Designing an antibody against a PqqD family protein

The antibody in this design run covers a patch of beta strands and adjoining loops on a PqqD family protein from Actinomycetes. The strands present a mix of hydrophobic and charged side chains, while the loops offer small residues and accessible backbone.

The target sequence is: MSEEPTIRLRPGAVSWREAEGEVIALDLGTSDYLGVNATGAALWTRIAEGSTEAELVGVLQAQFDVSADRAAADVAAFVGDLRTRGLLET

The starting antibody Fv, with its heavy-chain and light-chain variable domains, is: VH: QVQLLQGGAGLLKPSETLSLTCAVYGGSIRDMIVSWIRQPPGKGLEWIGEINNSERTNYNPSLESRISISVDTSKNQVFLRVRFVTAADTAVYFCSGIGSPEDSGEPEEIWGQGTMVTVSS VL: DIVMTQSPLSLPVTPGEPASISCRSSQSLRKILGYSALVWYLQKPGQAPHLLIYLASIRASGVPGRFSGSGSGTDFTLKISRVEVEDVGVYYCMQSRQRPHTFGQGTKLEIK

Computed backbone of the complex, before any changes:
Amino acid sequence: MSEEPTIRLRPGAVSWREAEGEVIALDLGTSDYLGVNATGAALWTRIAEGSTEAELVGVLQAQFDVSADRAAADVAAFVGDLRTRGLLET
Amino acid sequence: QVQLLQGGAGLLKPSETLSLTCAVYGGSIRDMIVSWIRQPPGKGLEWIGEINNSERTNYNPSLESRISISVDTSKNQVFLRVRFVTAADTAVYFCSGIGSPEDSGEPEEIWGQGTMVTVSS
Amino acid sequence: DIVMTQSPLSLPVTPGEPASISCRSSQSLRKILGYSALVWYLQKPGQAPHLLIYLASIRASGVPGRFSGSGSGTDFTLKISRVEVEDVGVYYCMQSRQRPHTFGQGTKLEIK
Repeated sequence: MSEEPTIRLRPGAVSWREAEGEVIALDLGTSDYLGVNATGAALWTRIAEGSTEAELVGVLQAQFDVSADRAAADVAAFVGDLRTRGLLET
Repeated sequence: QVQLLQGGAGLLKPSETLSLTCAVYGGSIRDMIVSWIRQPPGKGLEWIGEINNSERTNYNPSLESRISISVDTSKNQVFLRVRFVTAADTAVYFCSGIGSPEDSGEPEEIWGQGTMVTVSS
Repeated sequence: DIVMTQSPLSLPVTPGEPASISCRSSQSLRKILGYSALVWYLQKPGQAPHLLIYLASIRASGVPGRFSGSGSGTDFTLKISRVEVEDVGVYYCMQSRQRPHTFGQGTKLEIK
């Protein structure tokens, strides 16, 4: 049985675009801009489509040659930040 | 596609309250930030303020004491009120919206047609 | 408030020639990943402004490729590689780095 929830951006939460491997987002509920570097942008684009934490870890390992432990920590921090900002579907 | 259509009274006397509407068609105000901008005849543009999709407002400090921006989500409309108008408030008033009507989240900016407001001297 | 200064304020151009408009801010507009919160608008006669360029250099959807934006920090330029008659109007830069958002004075581009 799967224990991995789907992580997805909340509809209407942000207006965003990808530019040169990075993401620039406008939080439509706070009027604040977010900048997301290349590492975070790789996660962001997958989260926009819906993804699991395990898939996100795999994305970092495949694209950035980092250890599994480092990738898991980075994913947890990134997802945690998005959740704190209220940008994720609940 | 998304359109912003403006309405409201255009001729006022000093000390009256200006009331303008901005109606959103082909999209939802829940998916955008709506701003008000004005342009006195023959002059440049002045940002008045904005309301985001959490109904939070940011106002130009120069006007803050006299203005309010509000939304009626059931009518898909945003409102601007400017109290105690003077001749200095004579301008074309525009609403503009920024947000994404698509799942991609890519930004789109649309402007209303403008409403001429004249305050007699 | 951030003061935005445009030059020139009047720009007569012959169709087919290039045009360049300068915009300078009183403080840095860098905000996100080194991008500058600088927008260019064109207001054609009798119309509302419409977006040309955002984040200093990103062309909005539907804007012809002859328009380009460059610069960062405090100095910005809008270029039109070959002016067409339909480009007539007033060009404004605007900063969205902080509230209140503020505009330059405008540059009137006209056919000489």

Residues are numbered sequentially along each chain, not by an antibody scheme. Every structure and outcome here is a prediction, with no measured affinity behind it. Each trial is compared with the baseline, meaning the best design so far.

What does heavy-chain N52Q do in CDR-H2? Predicted affinity falls sharply. Asn52 hydrogen bonds to the target's Ser31 and the backbone of Gly29, whereas the glutamine variant cannot be placed reliably on the target. The amide is preserved, so the extra methylene may push it out of register with these partners.

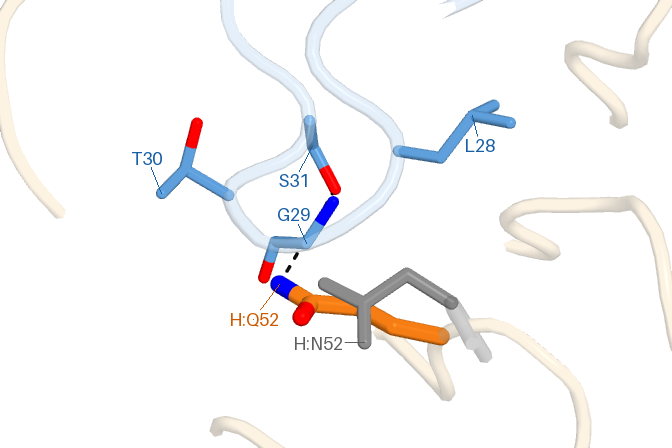
Heavy-chain N52Q, with the old side chain in gray, the new one in orange and target residues Leu28 to Ser31 in blue. In every panel, a dashed line is a polar contact in that particular model; the description keeps to bonds found in a majority of the models.

How does the light-chain framework substitution Y54R fare? It ranks about the same. Tyr54 lies against the target's Arg17 and hydrogen bonds to it, while arginine puts a second positive charge there. Among other shifts, heavy-chain Glu106 gains a salt bridge to Arg17, which may offset the repulsion. The baseline keeps tyrosine.

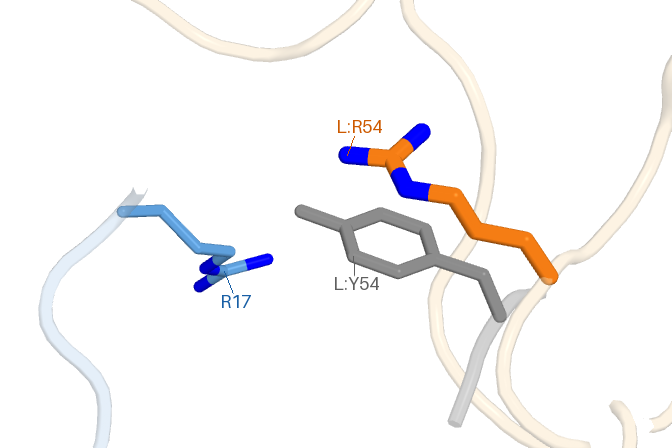
Light-chain Y54R beside the target's Arg17.

What about valine in CDR-H2, as heavy-chain N52V? Computed binding goes down steeply, and no dependable complex emerges. Valine is compact, but its side chain cannot make asparagine's hydrogen bonds to the target's Gly29 and Ser31, suggesting that small size alone is not enough.

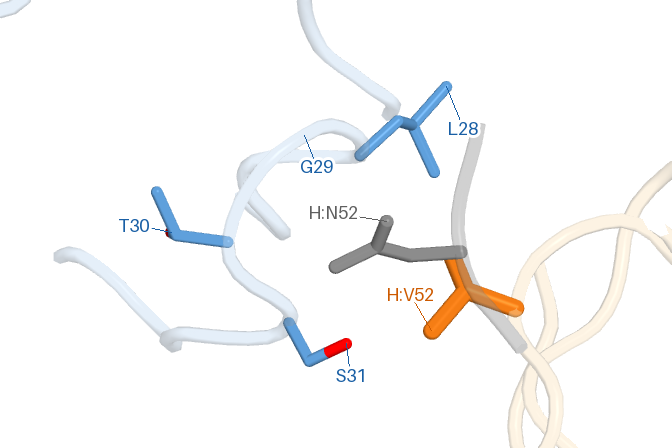
Heavy-chain N52V with target residues Leu28 to Ser31.

What follows from light-chain L55E in CDR-L2? The variant badly underperforms in silico. Leu55 rests on the target's Ile24, and with glutamate the binding mode becomes uncertain. A likely reason is the cost of pulling a charged group out of water to face a hydrophobic side chain.

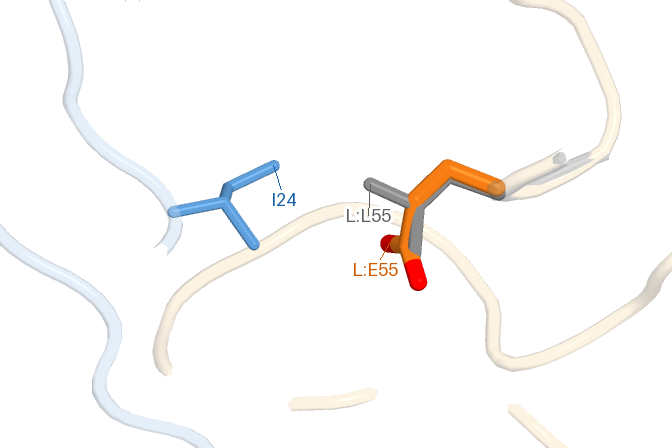
Light-chain L55E, overlaid on the baseline pose, near the target's Ile24.

How do heavy-chain N53D and S100G combine with light-chain I58R? Together they rank far lower, with no trustworthy bound structure. In the baseline, Asn53 hydrogen bonds to the target backbone at Gly12, Leu28 and Gly29, Ser100 grazes the target's Ser15, and Ile58 leans on its Arg17. Losing asparagine's hydrogen bond donor could hurt, as could placing arginine beside arginine, but this trial cannot separate the causes.

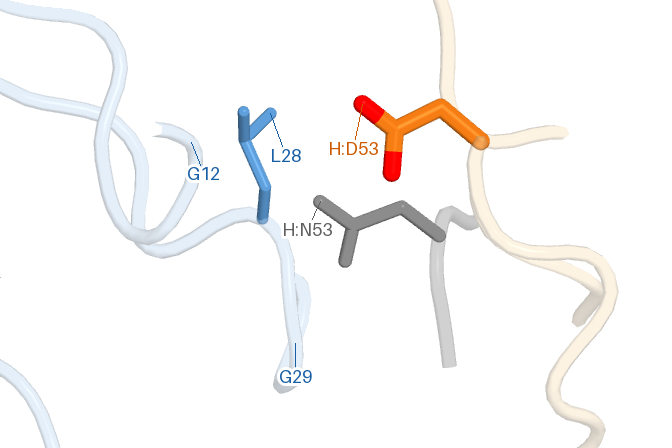
Heavy-chain N53D with the target's Gly12, Leu28 and Gly29.

What happens when heavy-chain E50R reverses a charge in CDR-H2? Predicted affinity decreases. Glu50 hydrogen bonds to the target's Ser31, and the longer, positive arginine probably cannot fill that role, though its own placement is unresolved.

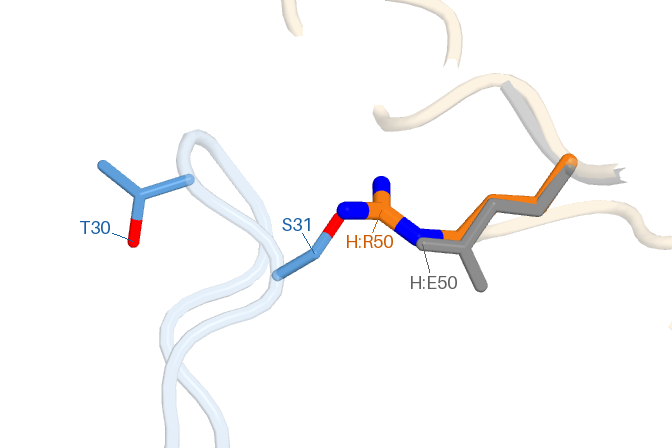
Heavy-chain E50R, overlaid on the baseline pose, near the target's Thr30 and Ser31.

How does CDR-H1 respond to heavy-chain R30P? Computed binding holds about level. Arginine and proline alike only brush the target's Gly12, which fits a peripheral position. Heavy-chain Glu106 picks up a salt bridge to the target's Arg17, but the substitution is not carried forward.

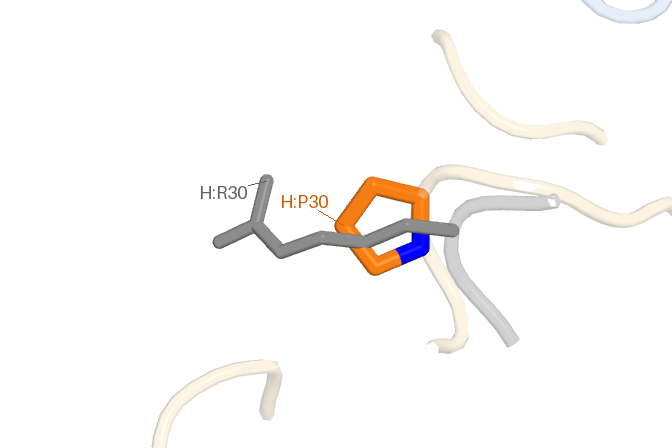
Close-up of heavy-chain R30P.

What comes of exchanging isomers with light-chain L55I? The design ranks lower, and its bound arrangement is uncertain. Isoleucine is just as hydrophobic as leucine but branches nearer the backbone, so the fit against the target's Ile24 seems to depend on shape too.

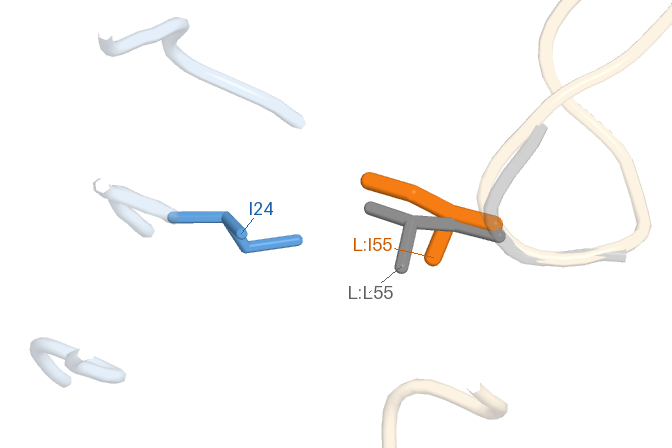
Light-chain L55I, overlaid on the baseline pose, beside the target's Ile24.

What about threonine in CDR-H2, as heavy-chain N52T? Predicted affinity rises sharply, and this becomes the baseline. Thr52 keeps the hydrogen bond to the target's Gly29 backbone. It gives up the one to Ser31 but now nestles against Gly29, Thr30 and Ser31 together. Elsewhere, light-chain Leu33 gains contact with the target's Ile24, and heavy-chain Pro107 comes off Arg17. Threonine has nearly the shape of valine, so the contrast points to its hydroxyl: this loop appears to favor a short side chain that can hydrogen bond.

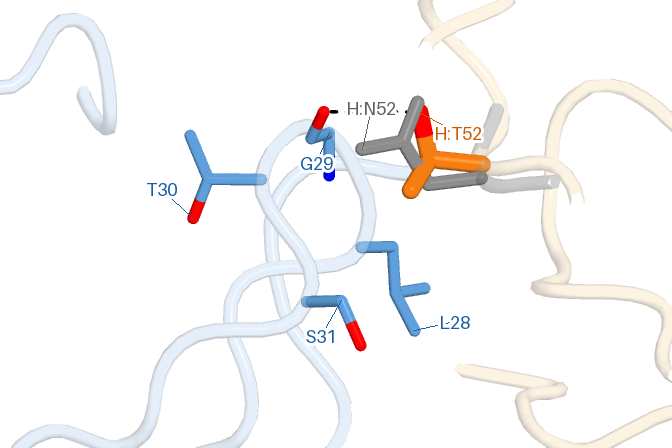
Heavy-chain N52T with target residues Leu28 to Ser31.

What is the effect of heavy-chain G99I with light-chain L33F and R59S? Computed binding goes far down, leaving no credible model of the complex. In the baseline, Gly99 skims the target's Ser15 and Leu28, Leu33 sits against its Glu22, Ile24, Gly35 and Val36, and Arg59 has no consistent partner. Phenylalanine might fit poorly in leucine's place, but any of the three could be responsible.

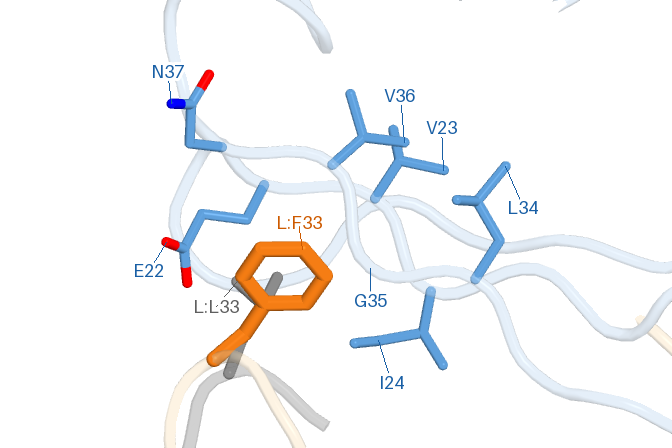
Light-chain L33F, overlaid on the baseline pose, among target residues including Glu22, Ile24, Gly35 and Val36.

How does heavy-chain G99Q fare alone in CDR-H3? It ranks far lower and yields no reliable placement. Glycine's faint contacts with the target's Ser15 and Leu28 do not explain so large a drop, though a change in loop conformation might.

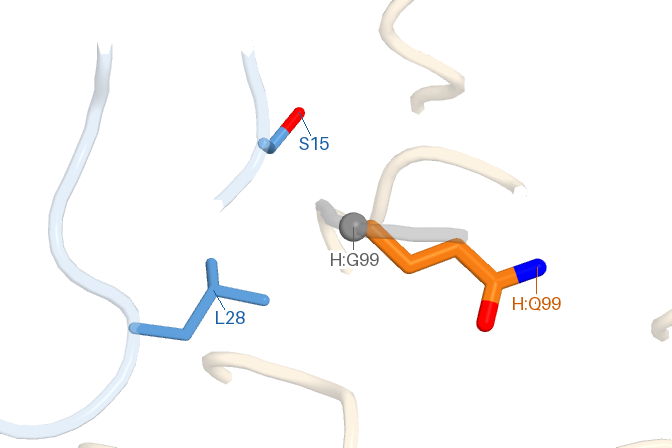
Heavy-chain G99Q, overlaid on the baseline pose, near the target's Ser15 and Leu28.

What does an aromatic ring do in CDR-L2, through light-chain I58F? Predicted affinity increases, and Phe58 joins the baseline. It retains isoleucine's contact with the target's Arg17 and also reaches Ala19. A flat ring is a plausible partner for arginine's long side chain. Packing shifts elsewhere too: light-chain Ile32 gains the target's Gly35, it and Leu33 lose Ile24, and heavy-chain Thr52 loses Ser31.

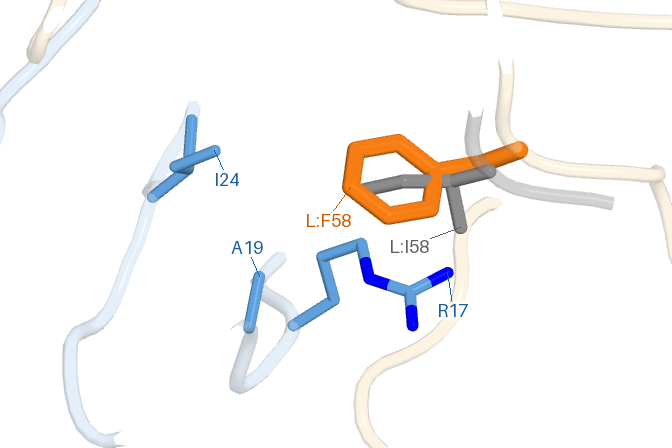
Light-chain I58F with the target's Arg17, Ala19 and Ile24.

And the same ring in CDR-H2, through heavy-chain T52F? Predicted affinity falls steeply, with no convincing docked structure. Phenylalanine lacks the hydroxyl that threonine can offer the target's Gly29 backbone, and it is probably too bulky to sit against Gly29 and Thr30.

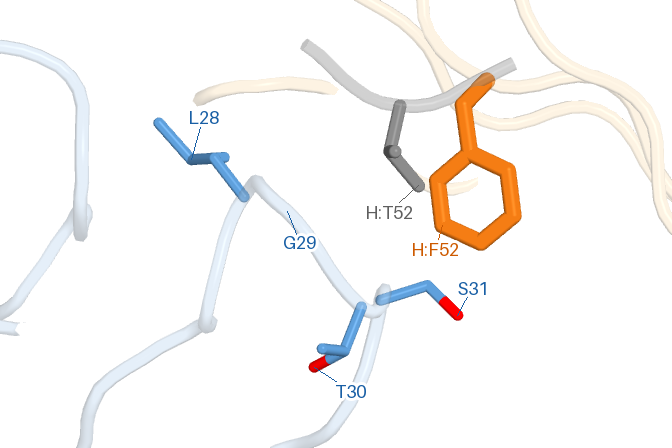
Heavy-chain T52F with target residues Leu28 to Ser31.

What is the effect of heavy-chain G99Y and G105Y with light-chain L33K? The combination outperforms the baseline in silico, and all three are carried forward. Lys33 keeps leucine's contacts with the target's Glu22 and Gly35 and adds a salt bridge to Glu22. Tyr105 preserves glycine's backbone pairing with the target's Trp16, adds a hydrogen bond from its backbone to Ser15, and lies against Trp16 and Arg17. Tyr99 only grazes Ser15.

Around them, heavy-chain Glu106 forms a salt bridge to the target's Arg17, and light-chain Ile32 and Tyr35 gain Ile24 and Ala19, respectively. Heavy-chain Ile98 loses the target's Leu26, and light-chain Phe58 loses Ala19. The charge pairing and broader packing could explain the gain, but no single substitution can be credited. Tyrosine's presence at position 99 also argues against bulk alone as the problem with glutamine there.

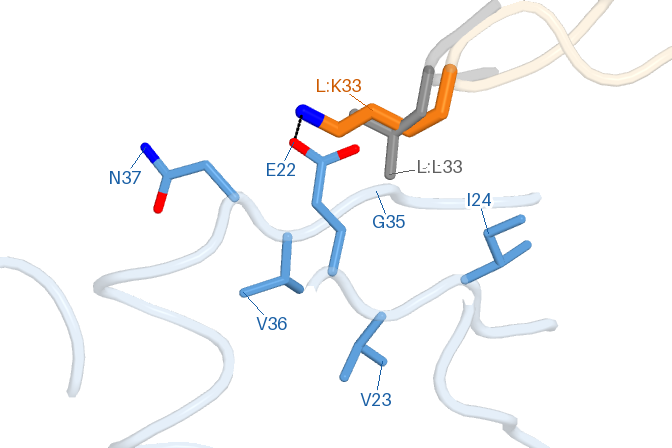
Light-chain L33K among target residues including Glu22, Ile24 and Gly35.

Where does heavy-chain T52W leave the design? It underperforms by a wide margin in silico, and its position on the target is unclear. Tryptophan can donate a hydrogen bond, but its large ring system is unlikely to fit where threonine meets the target's Gly29 and Thr30.

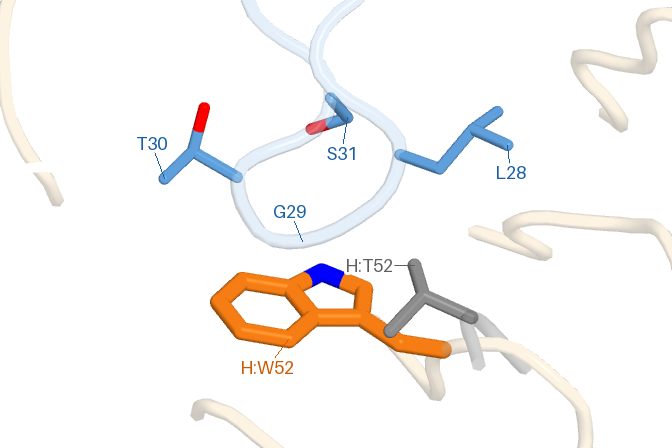
Heavy-chain T52W with target residues Leu28 to Ser31.

What happens when heavy-chain D31E lengthens an acidic side chain in CDR-H1? Predicted affinity is essentially unchanged. Both residues rest on the target's Gly12 and the added reach finds no new partner, so Asp31 stays.

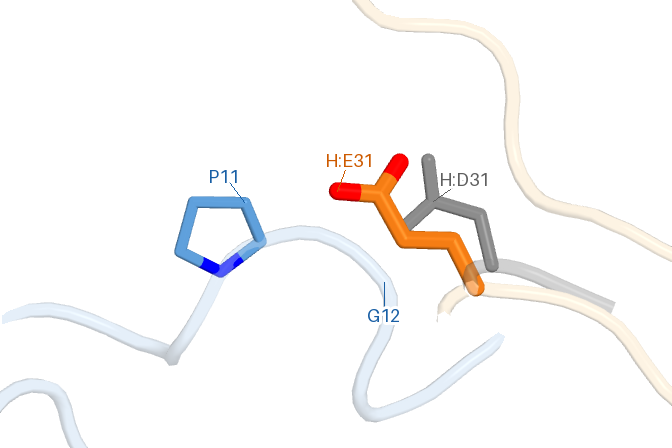
Heavy-chain D31E beside the target's Pro11 and Gly12.

How does CDR-L3 respond to light-chain R99K? The variant ranks about level with the baseline, which keeps arginine. Arg99 hydrogen bonds to both the side chain and the backbone of the target's Ser31, while lysine retains only the side-chain bond. Heavy-chain Ile33 and Thr52 also lose contact with the target's Leu26 and Thr30, respectively, at no evident cost.

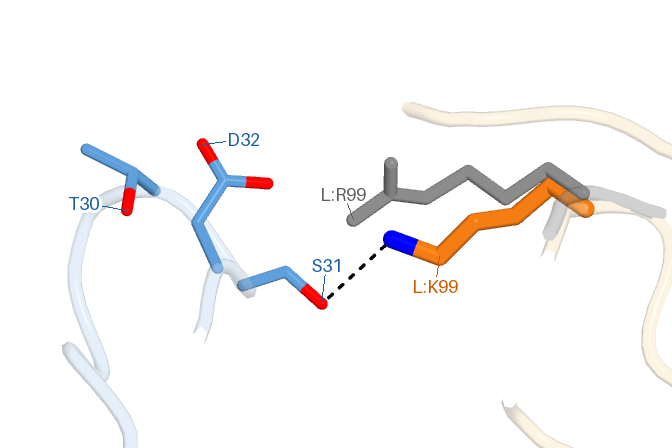
Light-chain R99K with the target's Thr30, Ser31 and Asp32.

The best design overall carries heavy-chain N52T, G99Y and G105Y with light-chain L33K and I58F. It ranks far higher than the start, and its interface is predicted with confidence.

Its sequence is: VH: QVQLLQGGAGLLKPSETLSLTCAVYGGSIRDMIVSWIRQPPGKGLEWIGEITNSERTNYNPSLESRISISVDTSKNQVFLRVRFVTAADTAVYFCSGIYSPEDSYEPEEIWGQGTMVTVSS VL: DIVMTQSPLSLPVTPGEPASISCRSSQSLRKIKGYSALVWYLQKPGQAPHLLIYLASFRASGVPGRFSGSGSGTDFTLKISRVEVEDVGVYYCMQSRQRPHTFGQGTKLEIK

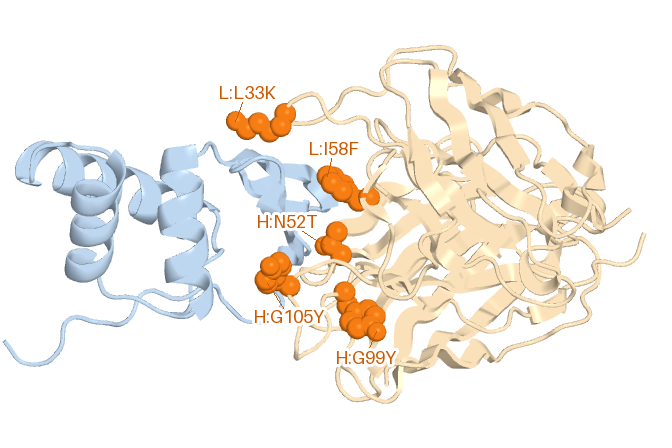
The final complex, with the target in pale blue, the antibody in pale orange and the side chains that differ from the start as orange spheres.

Along the target's Leu28 to Ser31, the predictions favor closely fitted hydrogen bonds. Heavy-chain position 52 needs a short polar side chain, with threonine the best tried, supported by heavy-chain Glu50, Asn53 and Ser54 and by arginine or lysine at light-chain position 99. The hydrophobic patch calls for nonpolar cover: light-chain Leu55, Ile32 and Tyr35 on the target's Ile24, and heavy-chain Ile33 on its Leu26 and Leu28.

Around the target's Trp16 and Arg17, the favored design has aromatic rings at light-chain position 58 and heavy-chain position 105, with heavy-chain Glu106 supplying a countercharge. Light-chain Lys33 pairs with the target's Glu22, although it and Tyr105 are supported only as part of a combination. The predictions argue against long, bulky or purely nonpolar side chains at heavy-chain position 52, arginine at heavy-chain 50, glutamine at heavy-chain 99, and glutamate or even isoleucine in place of light-chain Leu55.